The target is a PhoU domain-containing protein from Frankiaceae, and the sequence used here may be a single domain of it. The binding site is a largely helical surface that mixes nonpolar and aromatic side chains with several arginines and a loop aspartate.

Target sequence: MGDTSRLDAIAARLLTAERANRGVRHLANAAVEIGETVDTAGAVVILSEYRQAYREVHDVLTNGDPVDIVYLASRLDPS

Starting design, a 69-residue minibinder: SSRRERFIKKMRLKSFVIVGKDEGESLEEALKKVAENNEDEEIREMAKKQLKEVQKMSKEEVERQAKFF

A model of the two together, with the target as the first chain:
């Protein structure tokens, strides 16, 4: 079993980043509807954190033991 | 279970695409790299299927979706 504390942190960051990214997407779609623009500085930070979270997940999915991969997947699966 | 296995493969595909996409590279180009180069046959096939869907999309739709990769 790998370091579950580290895997838990990776999962939490991805779930948080996914939620934030979904929020930016909703705001961007709504702004287009009314001809407004989204605050680009905030969106850039959110998208940067989203990609960074996926880099951490990518490392586990590529270099991790099968047990760690299954554990991480269990934390990320929305079911 | 097969559901968990499918989820893992979906997550692997997404992570390969997101991490592997270079600045200025299109989503189509990033998917082609995974479809051609990934060591896992099932992931290559998943990438090919997704590539076909992207190729059917309008240019505007592809550009909108690519913002969030």
């Amino acid at each position: 079993m790998g370091d579950t504390s580290r895997l838990d942190a990776i999962a939490a960051r991805l779930l948080t980043a996914e939620r934030a990214n979904r929020g930016v997407r909703h705001l961007a779609n709504a702004a287009v509807e009314i001809g407004e623009t989204v605050d680009t500085a905030g969106a850039v930070v959110i998208l940067s954190e989203y990609r960074q979270a996926y880099r951490e997940v990518h490392d586990v999915l590529t270099n991790g033991d099968p047990v760690d991969i299954v554990y991480l997947a269990s934390r990320l699966d929305p079911s | 279970s097969s559901r968990r296995e499918r989820f893992i493969k979906k997550m692997r595909l997404k992570s390969f695409v997101i991490v592997g996409k270079d600045e200025g590279e299109s989503l189509e180009e990033a998917l082609k790299k995974v479809a051609e180069n990934n060591e896992d046959e099932e992931i290559r096939e998943m990438a090919k299927k997704q590539l076909k869907e992207v190729q059917k999309m309008s240019k505007e739709e592809v550009e909108r979706q690519a913002k969030f990769f």

All structures and outcomes here are computed from models of the complex, not measured.

The binder lays its first helix along the site. Its Arg3 forms a salt bridge with target Asp77, while its Phe7 and Ile8 cover target Ile69, Ala73 and Leu76. Binder residues from Met11 to Val19 gather around target Tyr54 and His58. From the fourth helix, binder Phe68 rests on target Val24 and Arg25. Each variant is built on the running best, initially this design.

Should binder Arg12 to Glu and Ser15 to Lys be made, predicted recognition of the target deteriorates sharply. Arg12 lies against target Leu61 and hydrogen-bonds to its backbone, while Ser15 hydrogen-bonds to target His58. Glutamate cannot donate arginine's bond, and lysine needs much more room than serine. Either could matter, but the variant has no reliable pose to inspect.

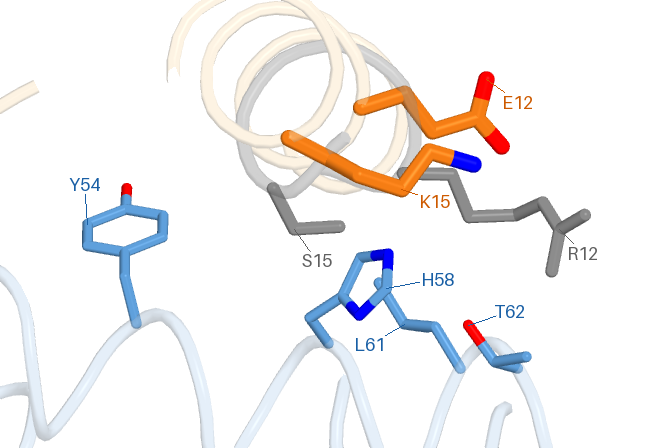
Binder Ser15 to Lys and Arg12 to Glu, with old side chains gray, new ones orange, and target Tyr54, His58, Leu61 and Thr62 blue. Only one of the repeated predictions is pictured each time, with dashes for its possible hydrogen bonds; some don't hold up in repeat predictions, and the text doesn't count them.

If binder Arg12 to Leu and Ser15 to Leu are tested, the pair is predicted to come out far behind the running best. The model cannot place this binder with confidence. Leucine side chains can make neither hydrogen bond to target Leu61 and His58, and added nonpolar surface apparently does not compensate.

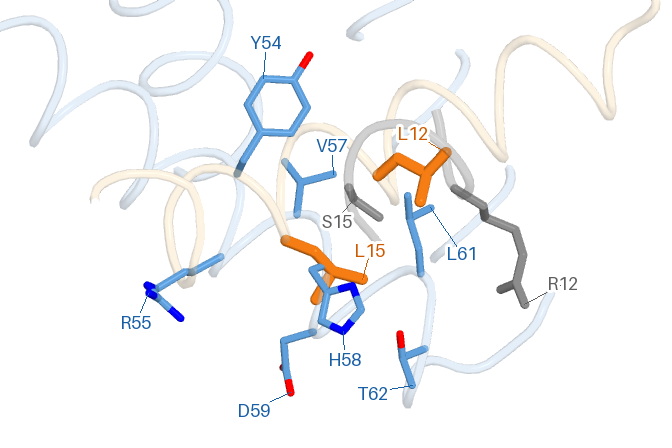
Binder Arg12 to Leu and Ser15 to Leu, overlaid on the earlier pose near target Tyr54, His58 and Leu61.

With Val19 to Tyr and Phe68 to Ile in place, the binder is expected to bind much worse. Val19 originally sits against target Arg55 and His58, and Phe68 against target Val24 and Arg25. No dependable pose emerges, so possible crowding at the first patch cannot be separated from lost coverage at the second.

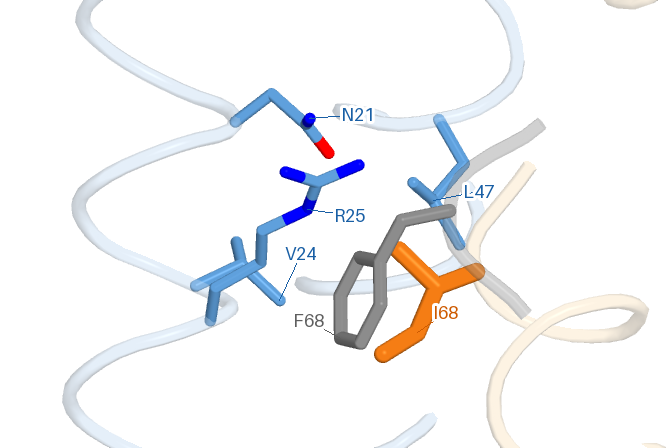
Binder Phe68 to Ile beside target Asn21, Val24, Arg25 and Leu47.

Should binder Ser15 to Trp and Lys21 to Tyr be made, modelled recognition falls steeply. Lys21 only grazes target Arg51, whereas Ser15 sits directly on target His58. A bulky indole at that close contact is the likelier problem, though the mutations come together and the new placement is uncertain.

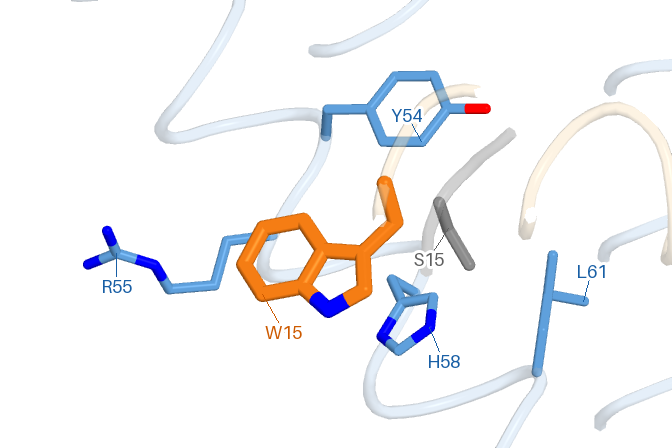
Binder Ser15 to Trp among target Tyr54, Arg55, His58 and Leu61.

If binder Phe16 to Tyr is tested, it is predicted to finish far ahead of the running best. Phenylalanine packs against target His58, yet tyrosine hardly reaches it, so the local contact does not explain the gain. Elsewhere, binder Met11 trades packing on target Tyr54 for a backbone hydrogen bond to it and gains target Leu61, while binder Lys14 loses its salt bridge to target Glu18. The helix may be settling differently. Tyr16 is carried forward.

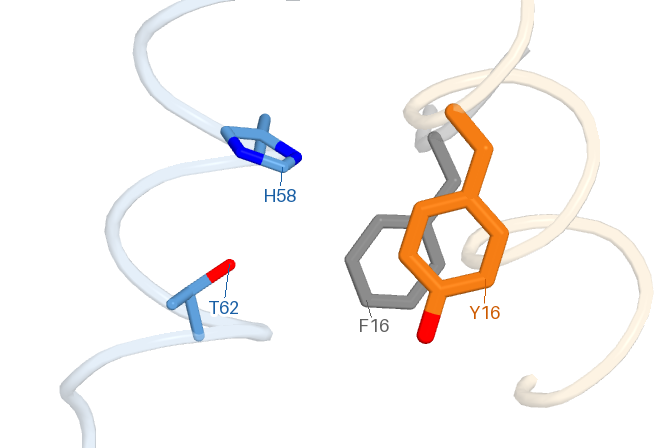
Binder Phe16 to Tyr next to target His58 and Thr62.

With Asp22 to Glu in place, the binder is expected to bind about the same. Aspartate forms salt bridges with target Arg51 and Arg55, and glutamate keeps only the latter. Arg51 instead hydrogen-bonds to the backbone of binder Lys67 and Phe69, perhaps balancing the loss. Asp22 stays.

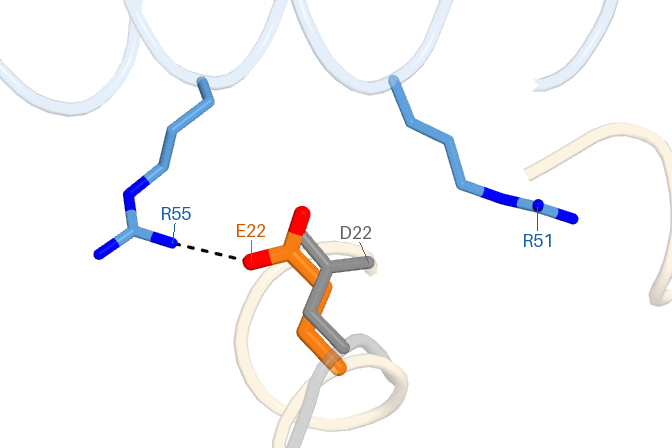
Binder Asp22 to Glu with target Arg51 and Arg55.

Should binder Met11 to Ile and Asp22 to Gln be made, predicted recognition worsens greatly. Methionine reaches target Leu61, Leu72 and Ala73, but isoleucine meets only Tyr54. Glutamine reduces the salt bridges at position 22 to a hydrogen bond with target Arg55, and binder Arg3 loses its bridge to target Asp77. Shallower packing and lost charge pairing may both contribute.

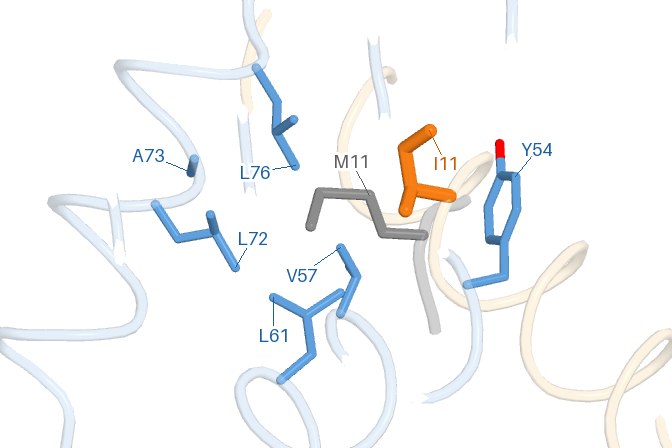
Binder Met11 to Ile amid target Tyr54, Leu61, Leu72 and Ala73.

If binder Phe7 to Lys is tested, it is predicted to fall behind the running best. The ring covers target Ala73, Leu76 and Asp77. Lysine keeps Asp77 and hydrogen-bonds to the target backbone there and at Ser79, but leaves the nonpolar pair. Polar bonds at the loop seem a poor exchange for that packing.

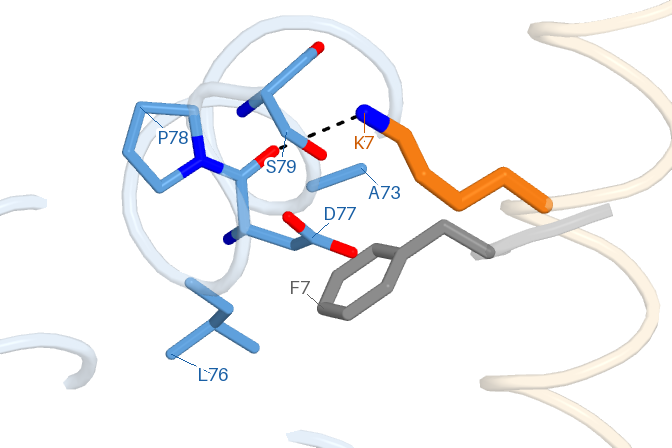
Binder Phe7 to Lys near target Ala73, Leu76, Asp77 and Ser79.

With Lys21 to Phe in place, the binder's predicted binding is essentially unchanged. A positive charge close to target Arg51 gives way to a ring that lies against it. However, binder Asp22 loses its salt bridge to the same arginine, which may cancel the benefit. The mutation is not kept.

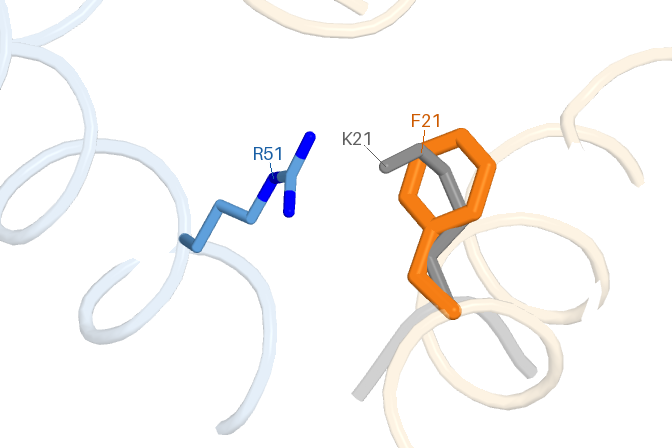
Binder Lys21 to Phe beside target Arg51.

Should binder Ser15 to Tyr be made, computed recognition drops sharply. Serine fits against target Tyr54 and His58 and hydrogen-bonds to the histidine, while the tyrosine variant finds no trustworthy pose. This mutation isolates position 15 and suggests too little space for a ring.

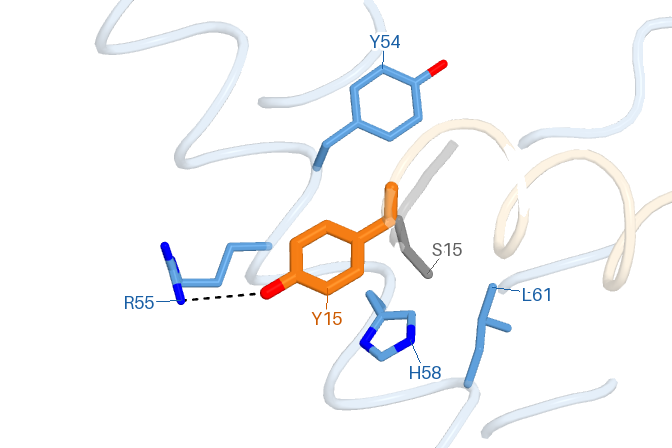
Binder Ser15 to Tyr with target Tyr54, Arg55, His58 and Leu61.

If binder Val19 to Arg is tested, it is expected to trail the running best by a wide margin. Valine touches target Arg55 and His58, whereas arginine keeps only His58, and binder Met11 loses target Leu61. A long, positive side chain probably sits badly beside Arg55.

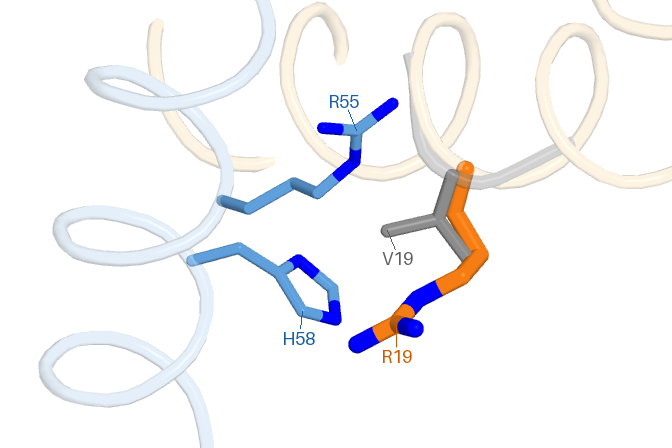
Binder Val19 to Arg near target Arg55 and His58.

With Lys14 to Tyr in place, the binder is predicted to bind far worse. Lysine hydrogen-bonds to target Tyr50 and lies along target Tyr54. A rigid ring may be unable to do both, although the variant's pose is too uncertain to show this.

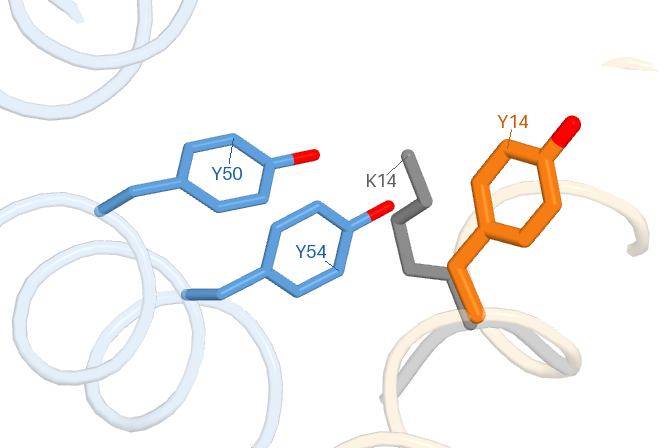
Binder Lys14 to Tyr beside target Tyr50 and Tyr54.

Should binder Arg12 to Trp and Gln65 to Phe be made, modelled recognition deteriorates severely. Tryptophan still touches target Leu61 but loses the hydrogen bond to its backbone. Gln65 only brushes target Arg25, and phenylalanine there finds no consistent partner. The missing bond is a plausible cause, though Arg12 is not changed alone.

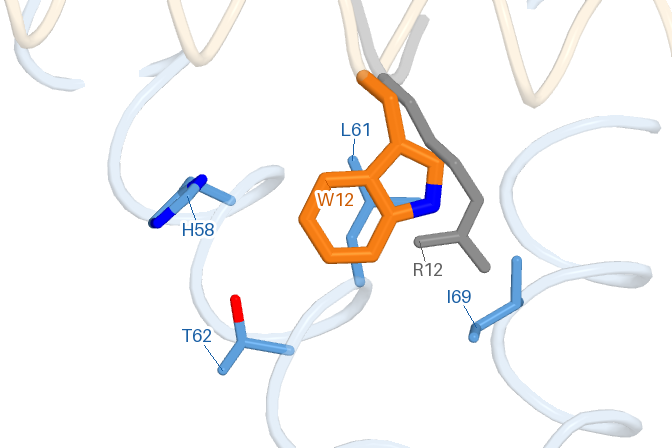
Binder Arg12 to Trp among target His58, Leu61, Thr62 and Ile69.

If binder Met11 to Leu is tested, it is predicted to come out ahead of the running best. Leucine keeps target Leu61 and exchanges Leu72 and Ala73 for Val57 and Leu76. It favors helices and branches farther from the backbone than isoleucine, which may suit this nonpolar recess. Binder Glu23 also gains a salt bridge to target Arg55, while binder Ser15 loses its hydrogen bond to target His58. Leu11 is carried forward.

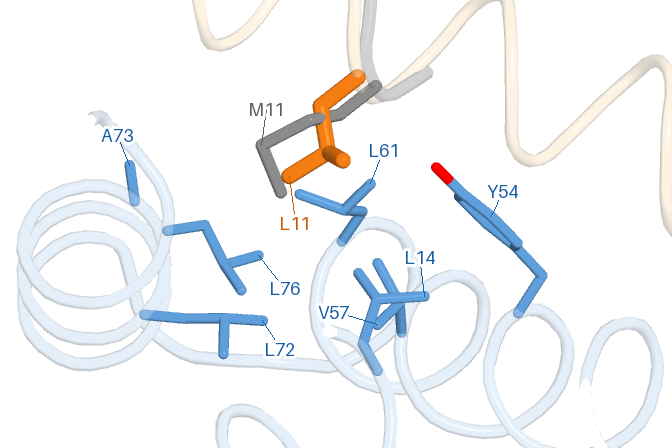
Binder Met11 to Leu amid target Tyr54, Val57, Leu61 and Leu76.

With Ser15 to Met in place, the binder is expected to bind much worse. Methionine adds target Tyr54 to serine's contact with His58, but binder Leu11, Tyr16 and Ile18 lose target Val57, His58 and Tyr50, respectively. Even flexible bulk here appears to push neighboring residues off the target.

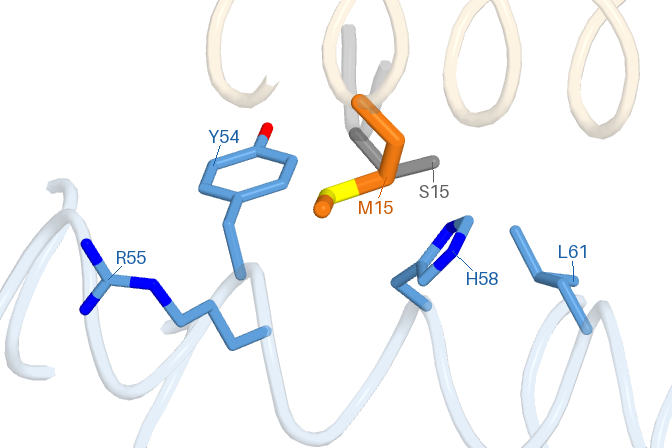
Binder Ser15 to Met near target Tyr54, Arg55, His58 and Leu61.

Should binder Lys21 to Leu and Lys67 to Leu be made, predicted recognition improves. Leu21 scarcely touches target Arg51 but removes a like charge beside it, and Leu67 packs against target Leu47, which lysine only skimmed. Binder Phe68 replaces Phe69 on target Arg25, and the Phe69 backbone hydrogen-bonds to target Tyr50. Reduced repulsion and better packing could each help, and both mutations are kept.

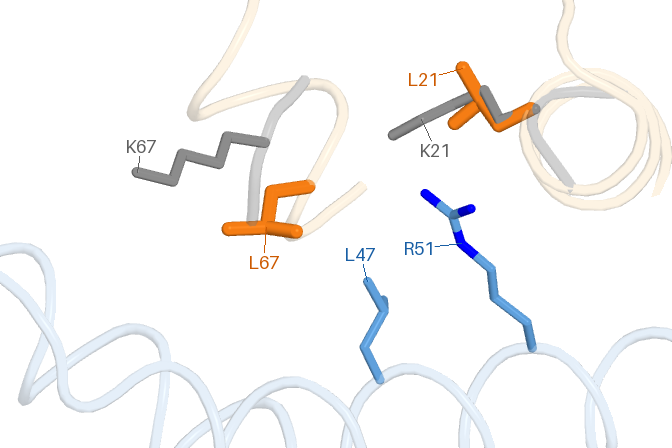
Binder Lys67 to Leu and Lys21 to Leu by target Leu47 and Arg51, with the old binder overlaid on the new pose.

The overall best design combines Tyr16, Leu11, Leu21 and Leu67. It ranks far above the start, and its interface is predicted with confidence.

Final sequence: SSRRERFIKKLRLKSYVIVGLDEGESLEEALKKVAENNEDEEIREMAKKQLKEVQKMSKEEVERQALFF

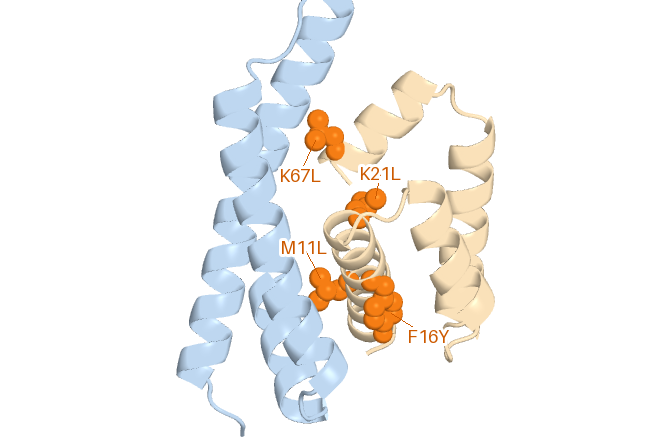
The whole final complex, with the target pale blue, the binder pale orange and side chains that differ from the start as orange spheres.

The predictions favor a binder whose first helix fits closely across target Tyr54 and His58. Its nonpolar contacts come from Phe7 and Ile8 around target Ala73, Leu11 against target Val57, Leu61 and Leu76, Ile18 on target Tyr50, and a compact Val19 beside target Arg55. Tyrosine is strongly preferred to phenylalanine at binder position 16, for reasons the contacts leave open. Position 15 is best kept small, since every variant with a larger residue there fares far worse.

Around this core, the favored design keeps Arg12 bonded to the backbone of target Leu61, Lys14 bonded to target Tyr50, Arg3 paired with target Asp77, and acidic residues at 22 and 23 facing target Arg55. Phe68 covers the patch at target Val24, and leucines at binder positions 21 and 67 are favored as a pair. The predictions argue against bulk at binder position 15, lysine at 7, arginine at 19 and tyrosine at 14 and, on the less direct evidence of paired mutations, against replacing Arg12.